Residue replacements in a minibinder against KleA

The target was protein KleA from Escherichia coli.

Target sequence: MSKNKIMPWVDALPNVEATDFQARRDQIEATMAEAAELVKQAEELRGKAYFAALSLEASAKGEWSSQAVEQAKRSVGW

Starting binder sequence: SKAVDRAIDDGEKRLQDRRDDIERKAKEDDSPLARVRAERRLGAVNGGFNFLKNIRDLAANHDPDPDVLLRGIRDYLGYVADRVRQ

Backbone model:
Amino acid sequence: MSKNKIMPWVDALPNVEATDFQARRDQIEATMAEAAELVKQAEELRGKAYFAALSLEASAKGEWSSQAVEQAKRSVGW
Amino acid sequence: SKAVDRAIDDGEKRLQDRRDDIERKAKEDDSPLARVRAERRLGAVNGGFNFLKNIRDLAANHDPDPDVLLRGIRDYLGYVADRVRQ
Repeated sequence: MSKNKIMPWVDALPNVEATDFQARRDQIEATMAEAAELVKQAEELRGKAYFAALSLEASAKGEWSSQAVEQAKRSVGW
Repeated sequence: SKAVDRAIDDGEKRLQDRRDDIERKAKEDDSPLARVRAERRLGAVNGGFNFLKNIRDLAANHDPDPDVLLRGIRDYLGYVADRVRQ
């Protein structure tokens, strides 16, 4: 028994045309996994953006050298 | 700066504790929606680790003013904590 499946009722359906239902279920599950990965990547990207913003602020205040700013840009792939 | 090094070390410990908790809960509930929440939370924690690594690397090479670094650490790790609670 799966408690938190998106479509738990599918397991209880009669096995009429089961191949079509299984294919749709597999596609839904694959799409949810792709969504999970994209959400994870978006959160990681925010960390890069914030670090870059911090380095720009430090440079604008004269607190970081131009060499330090260039290293910060390389650290985030810029 | 010793204050920056301590803040990084404390932050890494808190991030590791959060990661361990997320992974433990993910083993208890593997539903698709719970997985999306866990992955979002892990992404936020990973962003925190990467942020602290970048701060440490910069501090080791350039010795920048600690006040900017300490504010950044506090603010971004606070953001991570908020995202993990959501």

All structures and effects on binding described here came from computational prediction, and none was measured in a laboratory.

Trial 1 made the binder replacements R35F in helix 2 and V68Y in helix 3, and the modelled interaction stayed about the same. The binder could not be placed reliably on the target with or without these aromatic rings. The starting design remained the incumbent, the best design so far and the parent of the next trial.

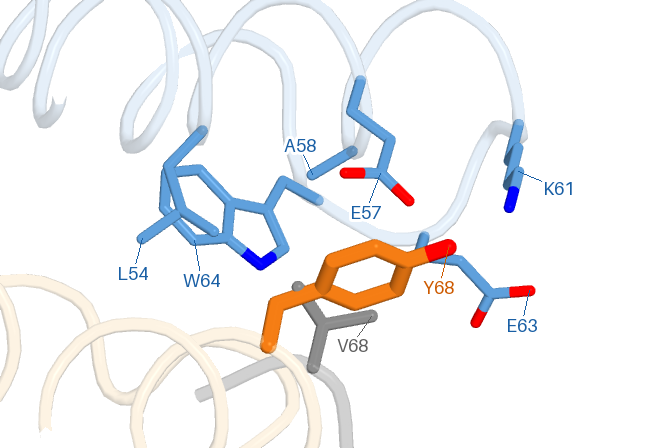
V68Y is shown with the old side chain in gray, the new one in orange, and target residues including Leu54, Ala58 and Trp64 in blue. Throughout, dashed lines are the polar contacts of just the one model drawn; the text counts only contacts that most of the models share.

Trial 2 combined P32L and D57E in helix 2 with Y76E in helix 3, with no appreciable change in the modelled interaction. The binder's position was still uncertain, so no partners could be assigned to the new side chains.

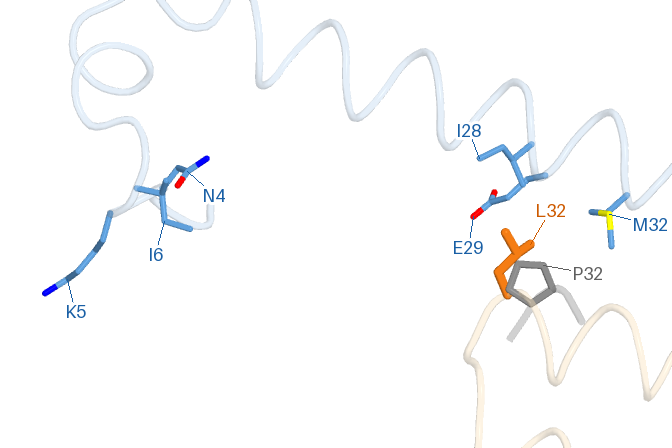
P32L is shown near target Ile6, Ile28 and Met32.

In trial 3, Q16R in helix 1 and E39G, V45I and L58F in helix 2 weakened the modelled interaction. Neither design had a dependable placement from which to explain the decline.

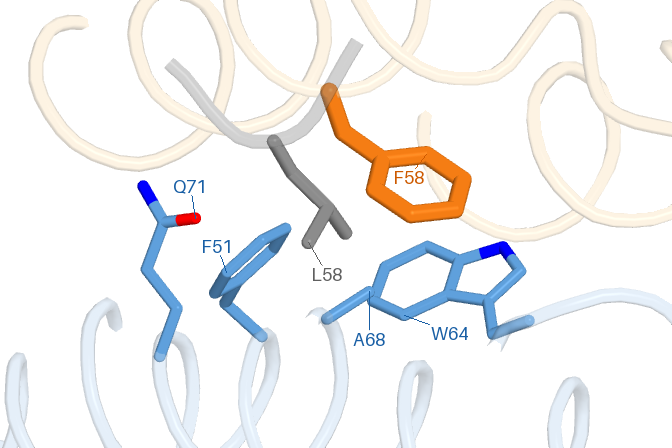
L58F is shown with target Phe51, Trp64, Ala68 and Gln71.

Trial 4 brought D29N, F51L, R71K and Y76A, and the modelled interaction held level. This set stripped an aromatic ring from each of helices 2 and 3 but left the binding arrangement unresolved.

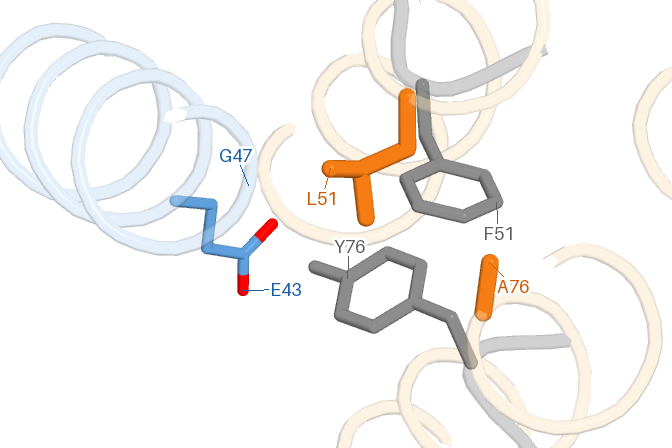
F51L and Y76A are shown with target Glu43 and Gly47, the old binder overlaid on the new pose.

R14V, R18M, A34S and V68A, in trial 5, made little difference to the modelled interaction. Helix 1 lost two positive charges, and still no definite interface emerged.

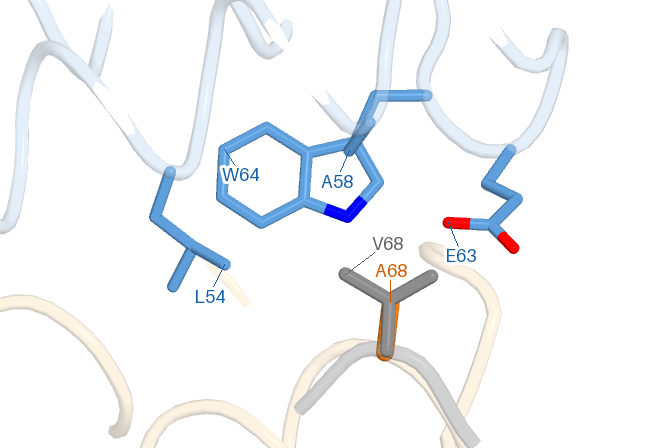
V68A is shown near target Leu54, Ala58, Glu63 and Trp64.

Trial 6 paired R14I in helix 1 with P64G in a loop, leaving the modelled interaction much as it was. Glycine generally allows a loop more freedom than proline, but the binder's placement stayed in doubt.

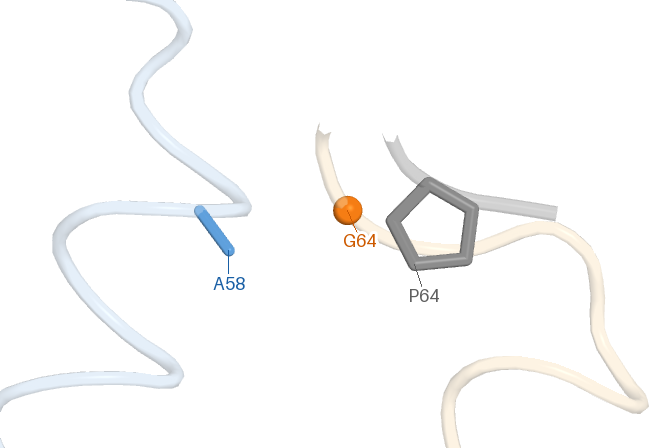
P64G is shown with target Ala58, the old binder overlaid on the new pose.

Trial 7 introduced L33Y, E39K, L58F and L69F, and the modelled interaction was essentially unchanged. Three added rings and a charge reversal gave no trustworthy interface, and the starting design was still the incumbent.

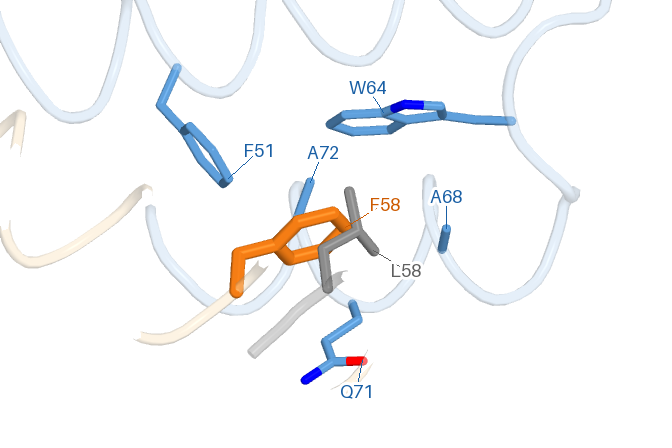
L58F is shown among target Phe51, Trp64, Gln71 and Ala72.

With P32L, E39G and D57E, all in helix 2, trial 8 strengthened the modelled interaction and supplied a new incumbent. The binder now had a credible placement. Its Leu32 rested against target Glu29 and Met32, its Gly39 grazed target Ala36 and Lys40, and its Glu57 had no consistent partner. Leucine suits the nonpolar side chain of methionine, and glycine may have let the helices approach. However, P32L and D57E had appeared in trial 2, and E39G in trial 3, without a gain, so the benefit probably depended on the combination.

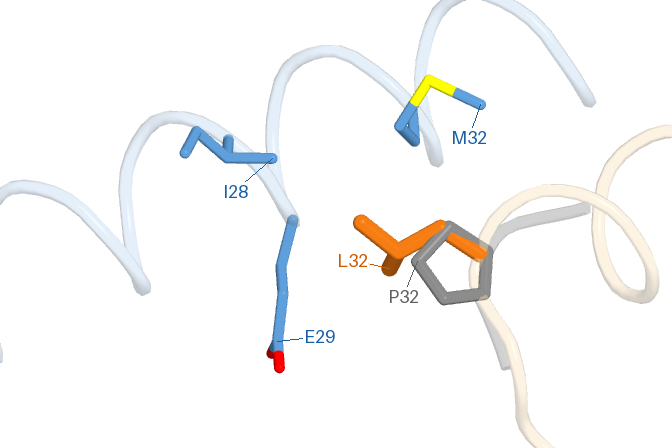
P32L is shown with target Ile28, Glu29 and Met32, the old binder overlaid on the new pose.

Trial 9 tested L33I, D75N and R83K; the modelled interaction hardly moved, and the incumbent stood. Binder Lys83 kept the salt bridge that arginine had made with target Glu43, suggesting that either positive side chain could serve. Binder Ile33 and Asn75 touched the target as lightly as their predecessors.

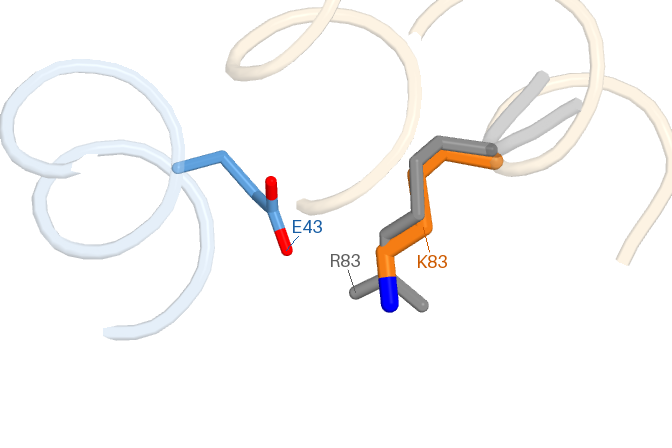
R83K is shown with target Glu43.

In trial 10, K13R, L32P and L58F left the modelled interaction about level and were not kept. Binder Pro32 still lay against target Met32, though no longer against Glu29. Binder Phe58 reached target Ala58 in addition to Phe51 and Ser55, while the nearby binder loop lost backbone hydrogen bonds to target Ala58 and Lys61. Gains and losses may have cancelled.

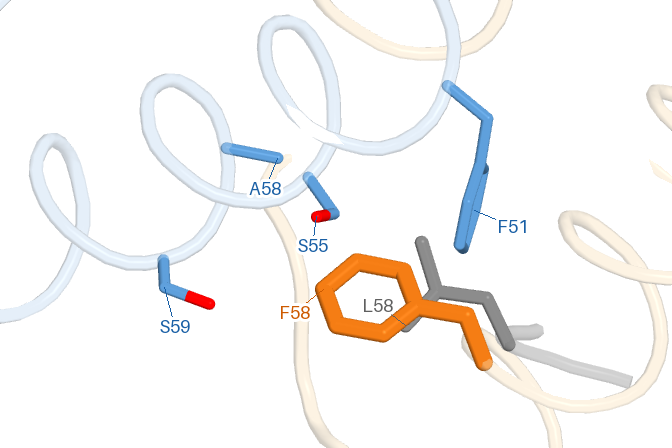
L58F is shown with target Phe51, Ser55, Ala58 and Ser59.

Trial 11 made I22V, G47A, D75N and G78A, and the modelled interaction got slightly stronger, so all four were carried forward. Binder Gly47 had only brushed target Glu44, whereas alanine also brushed target Glu43 and Gly47. Binder Asn75 stayed lightly against target Tyr50 but left Trp78, and binder positions 22 and 78 had no regular partners. Alanine favors helices more than glycine does, so steadier helices are one possible explanation.

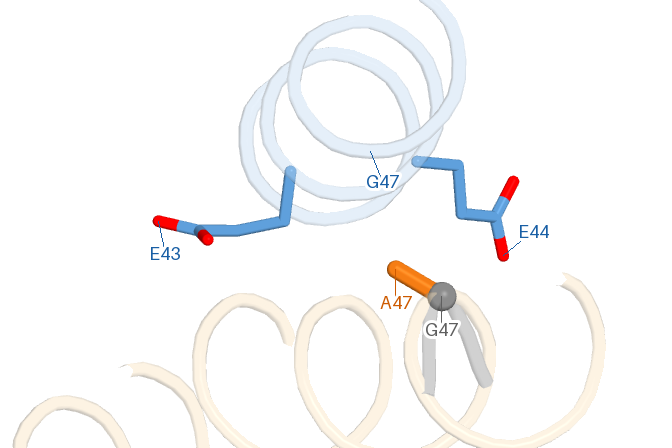
G47A is shown with target Glu43, Glu44 and Gly47, the old binder overlaid on the new pose.

E12Q, I55T and Y76E, in trial 12, made the modelled interaction far stronger and entered the incumbent. Binder Tyr76 had leaned on target Gly47 and Tyr50; glutamate instead formed a salt bridge with target Arg46, which lost its hydrogen bond to binder Tyr79. Binder Thr55 touched target Phe51 more lightly than isoleucine had, and binder Gln12 made no lasting contact. Elsewhere, binder Val36 and Ala44 settled against target Val39 and Glu43 respectively, and binder Asn75 gained a hydrogen bond to target Tyr50. The new charge pair is a plausible contributor, but it was not tested alone, and Y76E had brought no gain in the setting of trial 2.

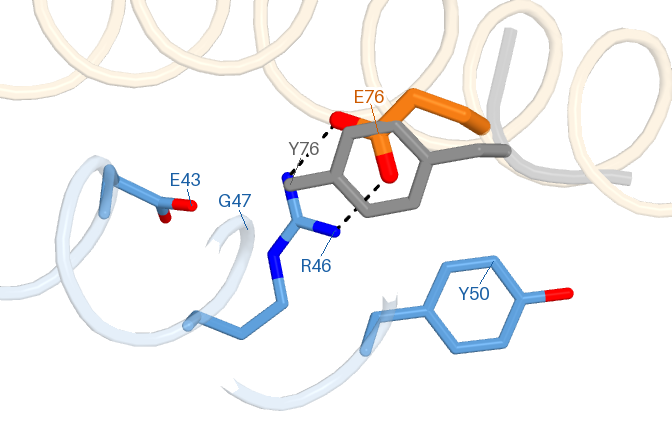
Y76E is shown with target Glu43, Arg46, Gly47 and Tyr50.

Trial 13 introduced D30W, F51M and L58Q, and the modelled interaction became far weaker. In the incumbent, Asp30 formed a salt bridge with target Lys5, Phe51 nestled against target Tyr50, Phe51 and Leu54, and Leu58 met target Trp64, Ala68 and Gln71. The variant could no longer be placed reliably and was dropped. Losing the charge, the ring or the nonpolar leucine could each have contributed.

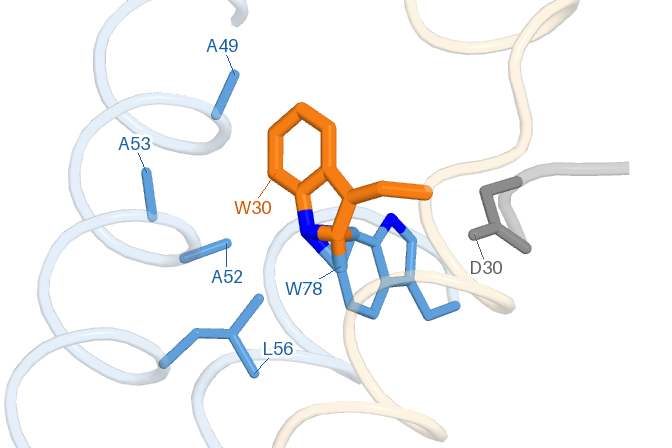
D30W is shown with target Ala52, Leu56 and Trp78, the old binder overlaid on the new pose.

In trial 14, L32D, R35P, G72A and E76Y gave a weaker modelled interaction and were discarded. Binder Leu32 had fitted against target Ile6, Ile28 and Met32, a nonpolar patch ill suited to a charge, and aspartate only skimmed target Lys5 and Met32. Binder Tyr76 lay on target Tyr50 in place of the salt bridge to Arg46. Binder Pro35 gained packing with target Asn4 and Met32, and binder Ala72 with target Leu54, apparently too little to compensate.

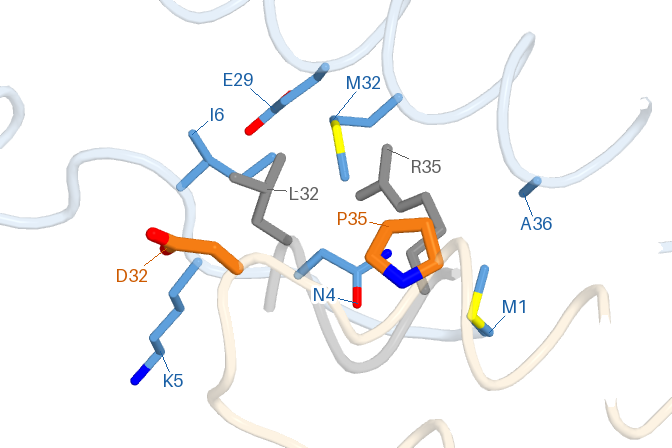
R35P and L32D are shown near target Asn4, Lys5, Ile6 and Met32.

Trial 15 made R35K, G43F and E57N, which weakened the modelled interaction greatly and were not retained. Binder Gly43 had sat just within reach of target Lys40, Glu43 and Glu44. Phenylalanine pressed on target Ala36, Val39, Lys40 and Glu43, but the binder shifted, and its Val36 and Arg40 lost their packing with target Val39. Binder Asn57 also lacked the backbone hydrogen bond that Glu57 had made with target Gln71. The ring may have been too bulky for this closely fitting stretch.

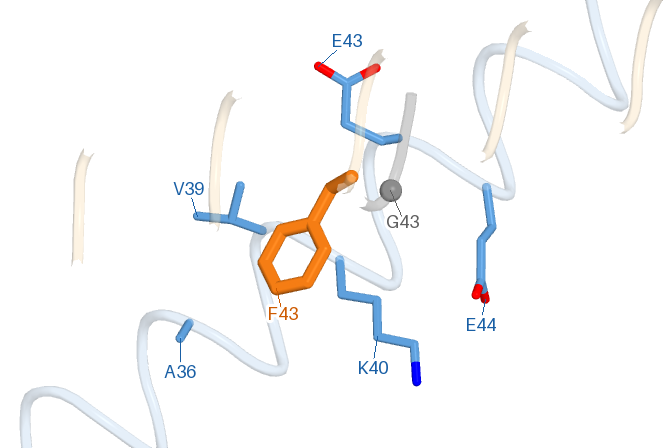
G43F is shown with target Ala36, Val39, Lys40 and Glu43.

L32K, R40N and A47H followed in trial 16, and the modelled interaction was much weaker than the incumbent's. No reliable placement survived, and the set was rejected. Possible causes include a charge facing the nonpolar patch around target Met32, the loss of binder Arg40's packing against target Val39 and Glu43, and a histidine crowding the space beside target Gly47.

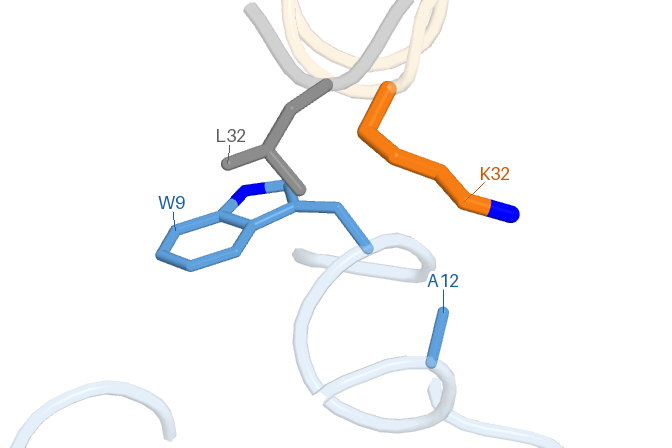
L32K is shown with target Trp9 and Ala12, the old binder overlaid on the new pose.

Trial 17 combined H62G, P64A and E76Q; the modelled interaction weakened sharply, and the incumbent stayed. Binder His62 had lain against target Gln67, Ala68 and Gln71, hydrogen bonding to the last, and glycine kept none of this. Binder Pro64 had rested on target Trp64, whereas alanine merely grazed target Ala58. Neutral Gln76 in the binder could not maintain the salt bridge to target Arg46. With three contact sites disrupted together, their shares of the loss could not be separated.

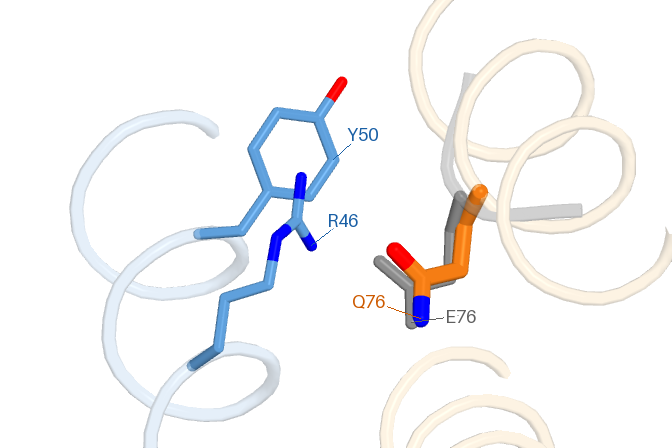
E76Q is shown with target Arg46 and Tyr50.

In trial 18, L32N and V36M produced no clear change in the modelled interaction and were not adopted. Binder Asn32 held on to target Ile6 and Met32 but lost Ile28, while the longer binder Met36 covered target Ala35 and Ala36 as well as Val39. This broader contact may have offset losses, including that between binder Phe51 and target Leu54.

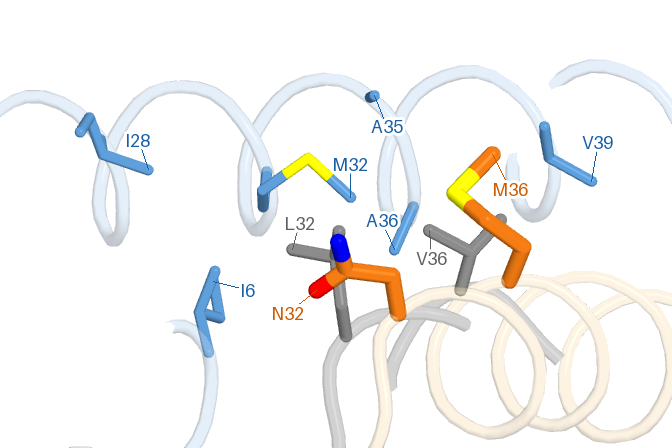
V36M and L32N are shown near target Ile6, Met32, Ala36 and Val39.

Trial 19 made D20A in helix 1 and D67A in helix 3, giving a slightly stronger modelled interaction and a new incumbent. Neither position touched the target consistently before or after, so contacts did not explain the gain. Reduced negative charge or alanine's preference for helices might have helped indirectly.

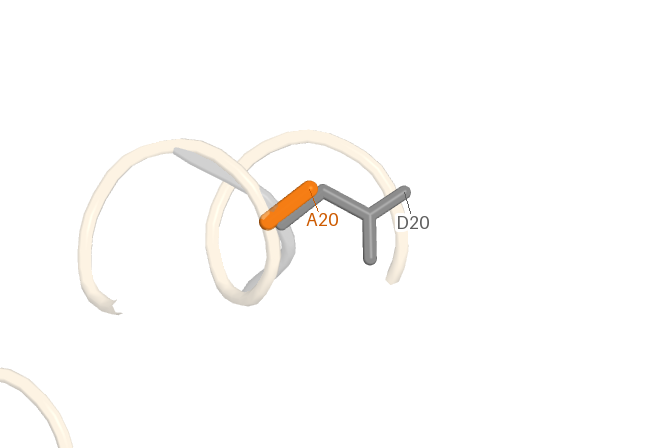
D20A is shown with no target residue near enough to be drawn.

The design from trial 19 was the best overall, with a confidently predicted interface and a far stronger modelled interaction than the start. It carried E12Q, D20A, I22V, P32L, E39G, G47A, I55T, D57E, D67A, D75N, Y76E and G78A.

Final binder sequence: SKAVDRAIDDGQKRLQDRRADVERKAKEDDSLLARVRAGRRLGAVNAGFNFLKNTRELAANHDPDPAVLLRGIRNELAYVADRVRQ

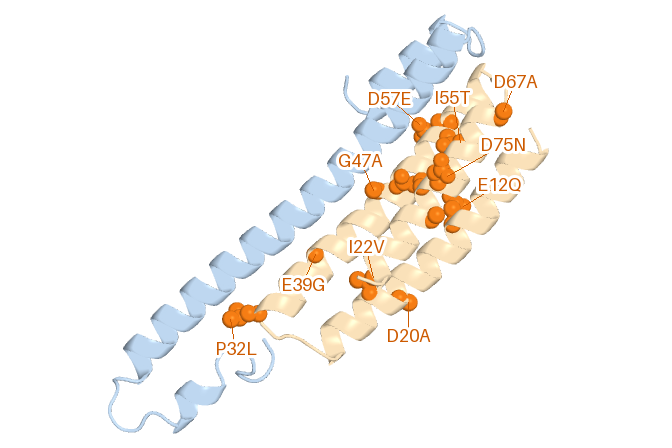
The whole final complex is shown with the target in pale blue, the binder in pale orange, and side chains that differ from the start as orange spheres.

Because the replacements came in groups, preferences at single positions are inferences. On binder helix 3, the predictions favored complementary charges: Glu76 facing target Arg46, arginine or lysine at 83 facing target Glu43, and Arg71 facing target Glu57. Beside these, binder Asn75 and Tyr79 supplied hydrogen bonds to target Tyr50 and Glu43 respectively.

The predictions also favored covering the target's nonpolar patches. That meant an uncharged binder residue at 32 against target Ile6 and Met32, valine or methionine at binder position 36 against target Val39, and binder Phe51 against target Tyr50, Phe51 and Leu54. Binder Leu58, Pro64, Val68 and Leu69 gathered around target Trp64, with binder His62 hydrogen bonding to target Gln71.

Small side chains were favored at binder positions 39, 43 and 47, where helix 2 ran close to the target. The changes to avoid in the binder, each part of a set predicted to bind more weakly, were large rings at 43 or 47, a charge at 32, loss of the acidic side chains at 30 or 76, and loss of the packing provided by Arg40, Phe51, Leu58, His62 or Pro64.